# Tuning a minibinder against the methyltransferase TrmJ

Our target is TrmJ from Pseudacidovorax, a tRNA (cytidine/uridine-2'-O-)-methyltransferase. The site lies near the C-terminal end of the sequence shown, where helices and loops present a largely hydrophobic surface bordered by charged residues.

Target sequence: MRTRFILIHTSHAGNVGATARAMRTMGFDDLVLVAPRWDNVLRREETIQRASGALDVLEKARIVATLDEALDGLTHLCATAMVSRDFGPPTRAPREHFAGLVQGGEPQHVGLLFGSERFGMRNEDVYRCHVALSIPTAPDFGSLNLAAAVQLVAYEWRQALGGFEVRSAAPLTPPADAQAVAGMLAHWERSLVEIGFLDPAAPKKLMPRLAQLFNRAQPTMEEIHILRGIAKAMAEKHLPRRS

Starting binder: GRRRLNFDFDDDIDWDIMIRFVRRLFAGVIKSFPESVEKEADKIKTGTPEEAQEAKREIVQLILDYAAYLENQ

Structure prediction before any mutation:
């Protein structure tokens, strides 16, 4: 699955830089500019400054002459629009649309299209899209800066894809030590062998993969006690065949 | 092909803590696993006793299925 951000006819270097930053904060790095006002926009000082360290997005970014060149390999195209267009694709809020898209089950190569700062997307470009995303705003004030619109759409798409955890400088509850994690994993292994889920003669890589998953999650001692309780339940409550 | 779990859990396991841990465990994994966790978490909270037990087994099964999926990649 791929996500591409496409800026069409962007006129201000600051917005290109701010777009790269917005994308990077949400874990996206595929940026294409279609016929921007400045052919050197990716190298302009304002662009680099407004990217605020998201230089990897700018370095990977491409400038193309036509929208067709930007759309290569994409399977689902999202226009952005403030108001519905007659005879255009369906208009949806980003949250609703993205929730439906990930529930569809097939991987999608998604294009998120944004128009110029002043005029938005042209009708001919919108008509090529599967949906027009409209960000809900206050009825009496709906003016959004281009990079702000990018940030909102990127956030909603990231949330639909599973989101990021809120980070803390330190956990509120310290993680269990390595000995406690290892003891819990040994308990799971014994229970899985006992119920016939794991064959000790042909164990494959199940236990190493479980170890990788649990160690990445950094369980607390309270969580270790729960995981041991599950291992105990597996071994004590298993209903073997008695034929 | 991993076999399905078939057992019931006692009432001494704090499933609120377990679900928070499983959400953390699947953070950044493809959307189908986190969505399945939320579906089963809802059933634990709102289902019949039998539905809740099946959902608890499914949470543990999702962990084992994902580990087995990684093994085959």
């Amino acid at each position: 699955m791929r996500t591409r951000f496409i800026l069409i006819h962007t006129s201000h270097a600051g917005n290109v830089g701010a777009t790269a930053r917005a994308m990077r904060t949400m874990g996206f790095d595929d940026l294409v500019l279609v016929a921007p006002r400045w052919d050197n926009v990716l190298r302009r000082e304002e662009t680099i400054q407004r990217a605020s360290g998201a230089l990897d997005v700018l370095e990977k970014a491409r400038i193309v002459a036509t929208l067709d060149e930007a759309l290569d390999g994409l399977t689902h195209l999202c226009a952005t629009a403030m108001v519905s267009r007659d005879f255009g694709p369906p208009t949806r809020a980003p949250r609703e649309h993205f929730a439906g898209l990930v529930q569809g089950g097939e991987p999608q190569h998604v294009g998120l299209l944004f128009g110029s700062e002043r005029f938005g997307m042209r009708n001919e470009d919108v008509y090529r899209c599967h949906v027009a995303l409209s960000i809900p705003t206050a009825p009496d004030f709906g003016s959004l800066n281009l990079a702000a619109a990018v940030q909102l759409v990127a956030y909603e798409w990231r949330q639909a894809l599973g989101g990021f955890e809120v980070r803390s400088a330190a956990p509120l509850t310290p993680p269990a030590d390595a000995q406690a994690v290892a003891g819990m994993l040994a308990h799971w292994e014994r229970s899985l062998v006992e119920i016939g889920f794991l064959d000790p003669a042909a164990p494959k890589k199940l236990m190493p993969r479980l170890a990788q998953l649990f160690n990445r999650a950094q369980p607390t001692m309270e969580e270790i006690h729960i995981l041991r309780g599950i291992a105990k339940a597996m071994a004590e409550k298993h209903l073997p065949r008695r034929s | 092909g991993r076999r399905r779990l078939n057992f019931d859990f006692d009432d001494d396991i704090d499933w609120d803590i377990m679900i928070r841990f499983v959400r953390r465990l699947f953070a950044g994994v493809i959307k189908s696993f986190p969505e399945s966790v939320e579906k089963e978490a809802d059933k634990i909270k709102t289902g019949t006793p039998e539905e809740a037990q099946e959902a608890k087994r499914e949470i543990v099964q999702l962990i084992l299925d994902y580990a087995a999926y990684l093994e085959n990649q």

The 73-residue binder meets this site with its N-terminal loop and its first and third helices. Residues numbered above 73 always belong to the target. Nothing here has been tested at the bench: structures and binding outcomes alike are model predictions. We compare each mutant with the parent sequence, meaning the best design so far.

## 1. p.Ile13Val

We begin in the binder's loop, where Ile13 rests on target Ile230. The mutant ranks about level with the parent sequence, which we keep. Valine only grazes Ile226, so the Ile230 contact at this position seems dispensable.

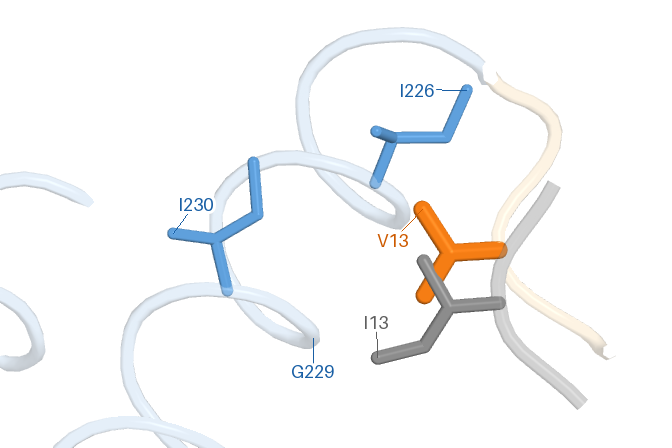
p.Ile13Val near Ile226 and Ile230, with the old side chain gray, the new one orange and target residues blue. Only one of the repeated predictions is pictured each time, with dashes for its possible hydrogen bonds; the description keeps to bonds found in a majority of the models.

## 2. p.Met18Leu

Met18, in the first helix, lies against target Ile226, Leu227 and Ile230. With leucine, the ranking hardly moves, and the parent sequence stands. Leucine gives up Leu227 but keeps both isoleucines, which probably preserves enough hydrophobic cover.

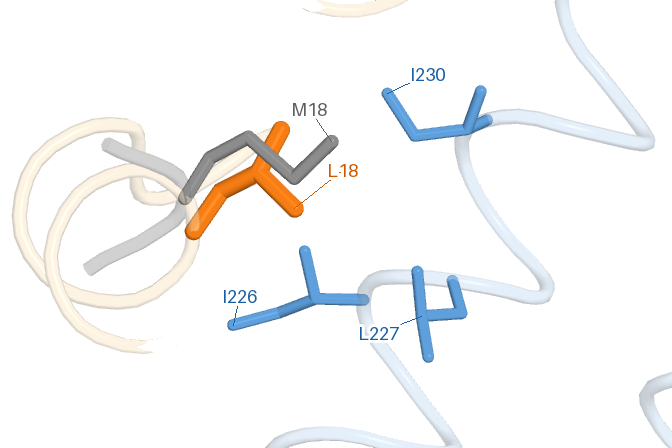
p.Met18Leu beside target Ile226, Leu227 and Ile230.

## 3. p.Arg2Tyr

Arg2, near the binder's N-terminus, has no lasting contact with the target. This mutant ranks higher and becomes the parent sequence. Tyrosine leans on Ile195 and forms a backbone hydrogen bond with Gly196, while binder Phe7 reaches His238. These contacts might help anchor the loop, though one substitution cannot establish that.

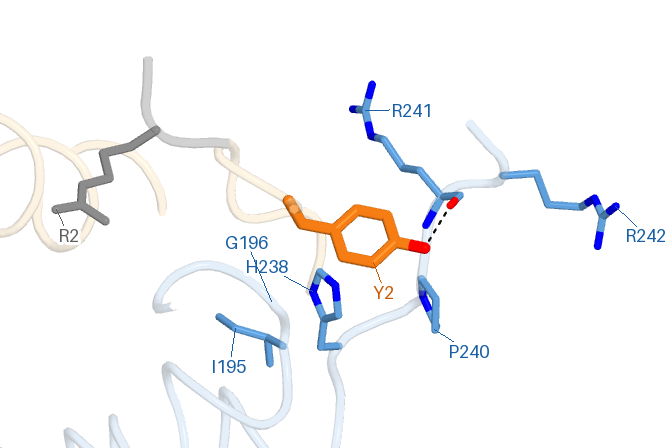
p.Arg2Tyr with target Ile195, Gly196 and His238 among the surrounding residues.

## 4. p.Tyr2Leu

Now leucine replaces that tyrosine, with its links to target Ile195 and Gly196. Predicted binding is essentially unchanged, so Tyr2 stays. Leucine settles on Phe197 instead, suggesting that neither the aromatic ring nor its particular contacts are required.

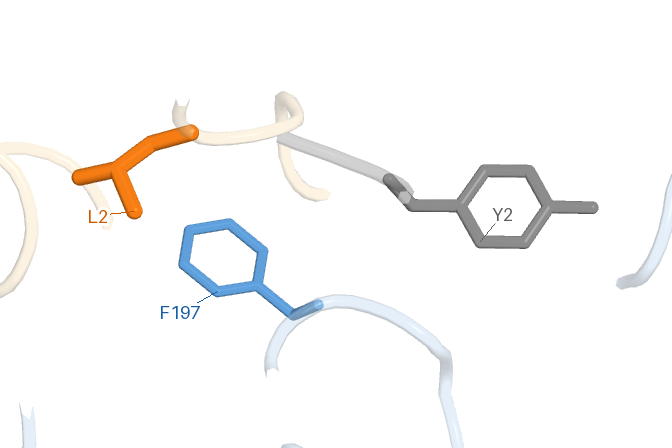
p.Tyr2Leu next to target Phe197.

## 5. p.Ile17Tyr

Ile17 of the first helix touches target Glu222 and Ile226. The mutant is a poorer predicted binder, and we set it aside. Tyrosine keeps both partners and adds Glu223, so the contacts offer no clear explanation. Perhaps the ring is too bulky for this acidic edge.

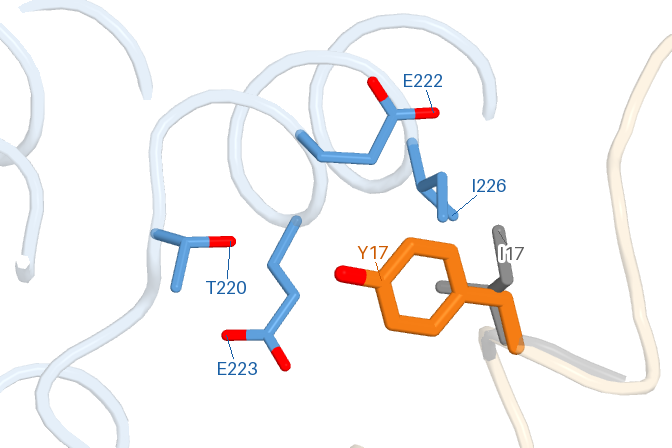
p.Ile17Tyr beside target Glu222, Glu223 and Ile226.

## 6. p.Arg3Tyr and p.Phe21Asn

Here two changes arrive together. Loop residue Arg3 touches target Phe197, while Phe21, in the first helix, nestles among Phe214, Ala217, Pro219, Glu223 and Leu227. The pair ranks far lower and is dropped. Tyr3 moves to Ile195, and Asn21 retains only Glu223. A small polar side chain probably leaves the phenylalanine's pocket unfilled, but we cannot separate the two effects.

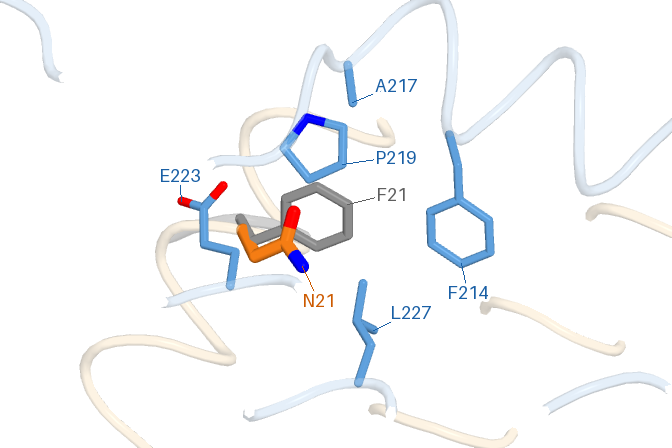
p.Phe21Asn amid target Phe214, Ala217, Pro219, Glu223 and Leu227.

## 7. p.Tyr2Lys

We return to Tyr2, which meets target Ile195 and Gly196, and try lysine. The two rank about equally, and we retain tyrosine. Lysine finds no stable partner, so the earlier gain over arginine is hard to credit to tyrosine's contacts. Nor does removing a positive charge explain it, since lysine restores that charge.

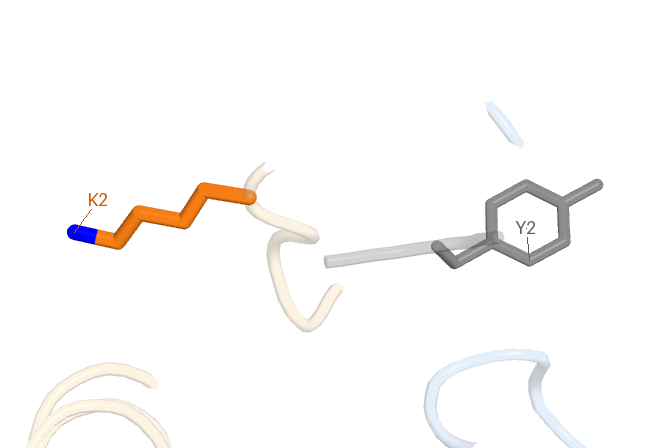
p.Tyr2Lys, with no target residue near enough to draw.

## 8. p.Phe7Leu

In the loop, Phe7 covers target Ala233, Met234, Lys237 and His238. Leucine makes no real difference to the ranking and is not adopted. It loses His238 but holds the rest, so a smaller hydrophobic side chain appears sufficient.

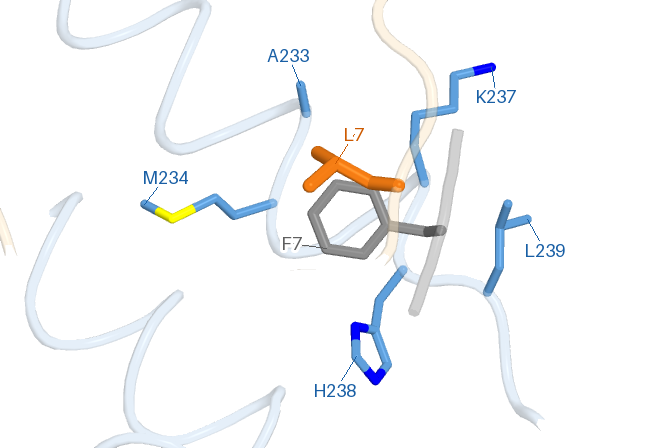
p.Phe7Leu against target Ala233, Met234, Lys237 and His238.

## 9. p.Arg3Pro

Next, proline replaces Arg3, which lies on target Phe197. We get a better predicted binder and a new parent sequence. Proline keeps that contact, while binder Tyr2 gains Leu206 and binder Leu5 engages Phe197 and Met234. Proline's ring restricts the backbone, which plausibly holds its neighbors against the hydrophobic surface.

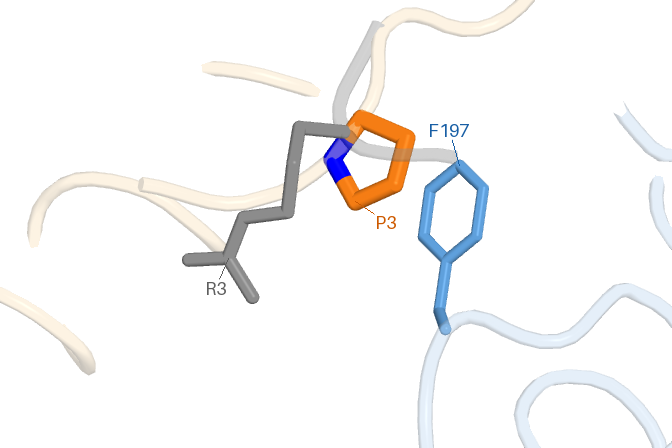
p.Arg3Pro beside target Phe197.

## 10. p.Asn6Asp and p.Met18Ala

Loop residue Asn6 touches and hydrogen-bonds with target His238 and Leu239, while Met18 covers Ile226, Leu227 and Ile230. Together the changes rank lower, and neither is kept. Asp6 lets go of the target, and Ala18 merely brushes Ile226. Lost hydrogen bonds, lost hydrophobic bulk or both could be responsible.

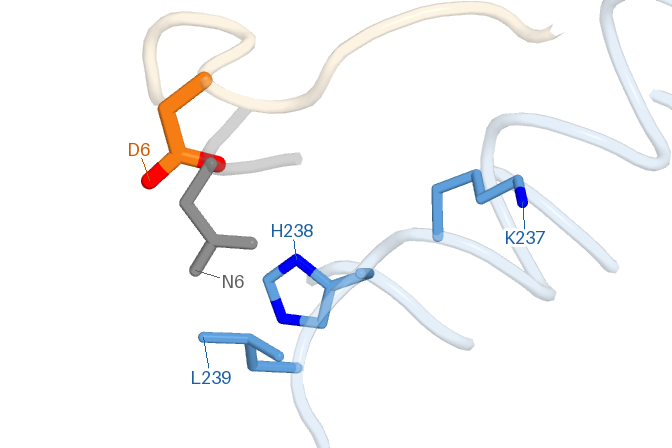
p.Asn6Asp near target Lys237, His238 and Leu239.

## 11. p.Leu25Glu

Leu25, in the first helix, sits against target Leu213 and Phe214. Glutamate gives a much poorer predicted binder, so leucine remains. The new side chain forms a salt bridge with Arg216 and touches Ala217, but abandons both hydrophobic partners. An exposed ion pair apparently cannot repay that loss.

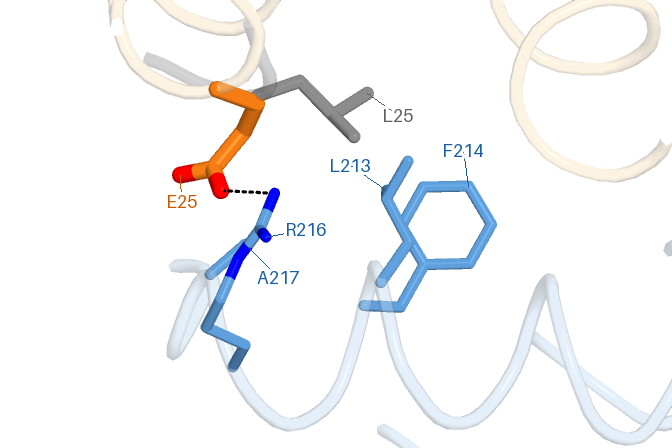
p.Leu25Glu with target Leu213, Phe214, Arg216 and Ala217.

## 12. p.Leu5Arg

Back in the loop, Leu5 spans target Phe197 and Met234. This mutant ranks far below the parent sequence and is discarded. Arginine makes no persistent contact, binder Tyr2 loses Leu206, and binder Asn6 loosens its hold on His238. Leu5 likely anchors this stretch in a hydrophobic spot that suits a charge poorly.

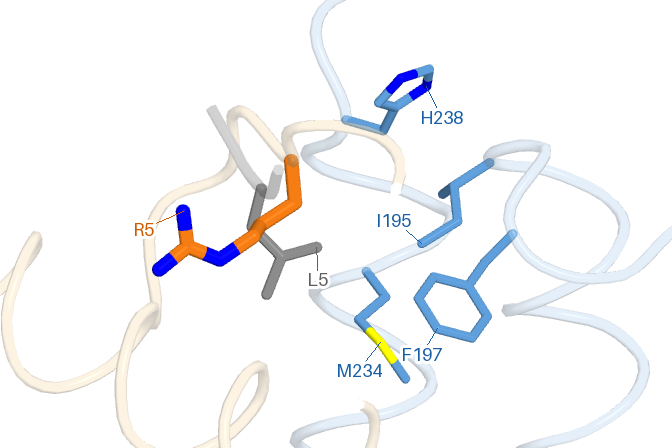
p.Leu5Arg near target Phe197, Met234 and His238.

## 13. p.Phe7Val and p.Ser36Ala

Phe7 touches target Ala233, Met234, Lys237 and His238, whereas Ser36, in the second helix, has no regular target partner. The double mutant ranks higher and takes over as the parent sequence.

Val7 keeps all but His238, and Ala36 stays off the interface. New backbone hydrogen bonds join binder Asn6 to Leu239 and binder Asp8 to Lys237. Valine favors an extended backbone and may encourage this pairing in a way leucine does not, while alanine may stabilize its helix. Neither change is tested alone, so the credit stays undivided.

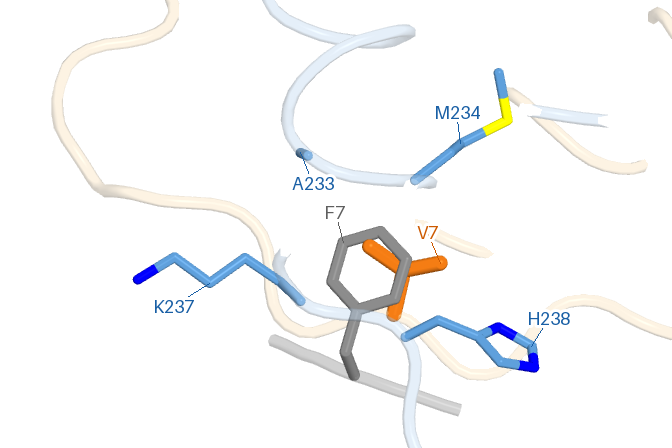
p.Phe7Val against target Ala233, Met234, Lys237 and His238.

## 14. p.Pro3Lys

Pro3 rests on target Phe197, and we exchange it for lysine. The ranking falls, so proline stays. Lysine still touches Phe197, but binder Ala67 and Glu71 lose their links to Leu206. Both lysine and arginine trail proline despite reaching the same partner, which supports the idea that rigidity matters here.

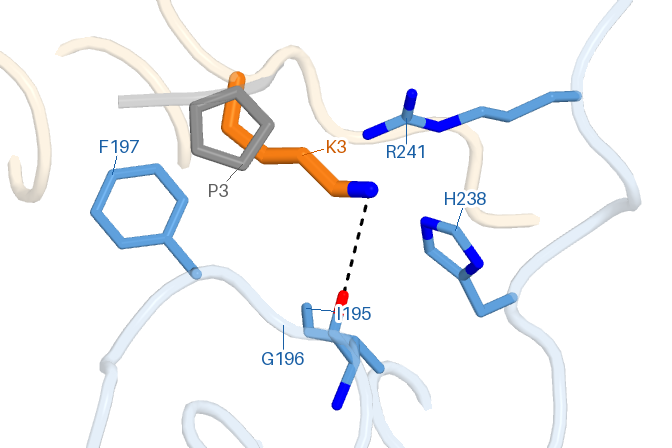
p.Pro3Lys near target Ile195, Gly196 and Phe197.

## 15. p.Ile63Tyr

In the third helix, Ile63 contacts target Phe214. The tyrosine mutant is a far poorer predicted binder and goes no further. Its ring additionally reaches Trp188 and Leu227, yet the binder's loop suffers: Tyr2 loses Phe197, Val7 loses Met234, and Asp8 loses its backbone bond to Lys237. Extra bulk in the middle of the interface probably pushes the binder out of register.

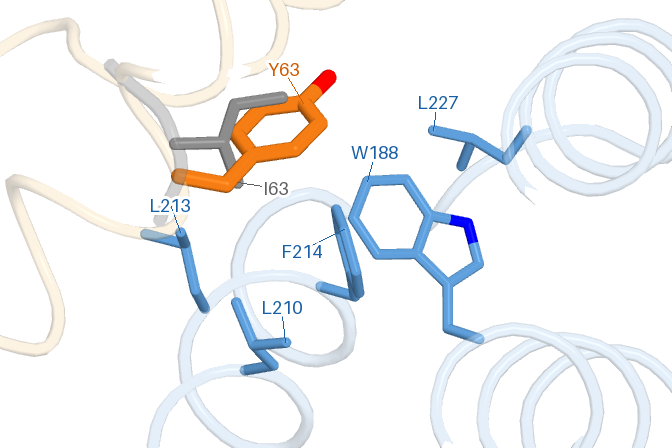
p.Ile63Tyr among target Trp188, Phe214 and Leu227.

## 16. p.Asp10Pro and p.Ala52Val

Asp10, in the loop, forms a salt bridge with target Lys237, while Ala52 in the third helix has no consistent target contact. The combination ranks much like the parent sequence, which we keep. Pro10 just skims Ala233, and Val52 remains unengaged. The salt bridge looks expendable, unless the changes offset each other.

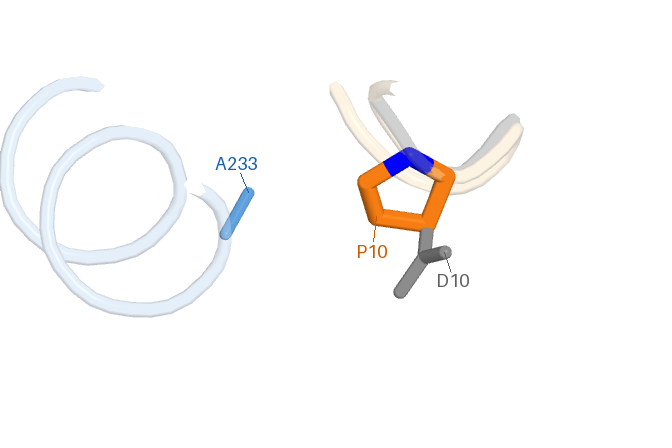
p.Asp10Pro near target Ala233.

## 17. p.Leu5Met

Methionine now takes the place of Leu5, between target Phe197 and Met234. It ranks lower, and leucine is retained. Both contacts survive, though binder Ala67 loses Leu206, so the cause is not obvious. Leucine's branched, less flexible shape may simply fit better.

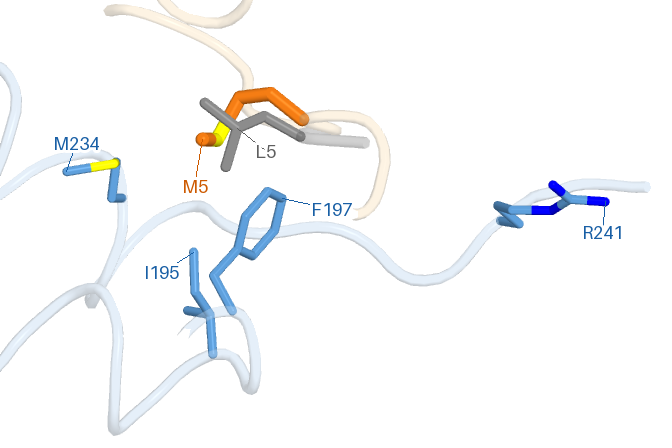
p.Leu5Met beside target Phe197 and Met234.

## What the predictions favor

The best design overall is mutant 13, carrying p.Arg2Tyr, p.Arg3Pro, p.Phe7Val and p.Ser36Ala. It ranks far higher than the starting binder, and its interface is predicted with confidence.

Final binder: GYPRLNVDFDDDIDWDIMIRFVRRLFAGVIKSFPEAVEKEADKIKTGTPEEAQEAKREIVQLILDYAAYLENQ

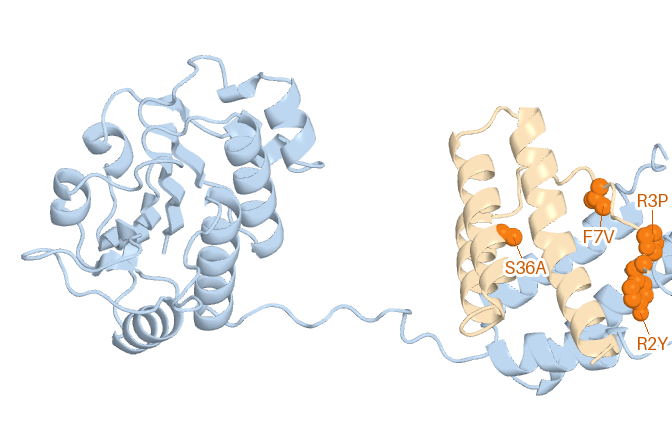
The final complex, with the target pale blue, the binder pale orange and the changed side chains as orange spheres.

In the binder's loop, the predictions favor a rigid proline at position 3 against target Phe197, and leucine at position 5 between Phe197 and Met234. A modest hydrophobic residue suffices at position 7, flanked by backbone hydrogen bonds to target Lys237 and Leu239. Position 2 accepts tyrosine, leucine or lysine.

On the helices, they favor Leu25 against target Leu213 and Phe214, isoleucine rather than tyrosine at positions 17 and 63, and methionine or leucine at position 18. Phe21 and Asn6 look worth preserving, though each is changed only in a pair. Binder Leu64, Ala67, Leu70 and Glu71 complete the modelled interface but remain untested.

Avoid charges at positions 5 and 25, flexible side chains at position 3, and extra bulk where the helices already fit. For this target, the predictions reward snug hydrophobic contact and a well-held loop more than an added salt bridge or a longer reach.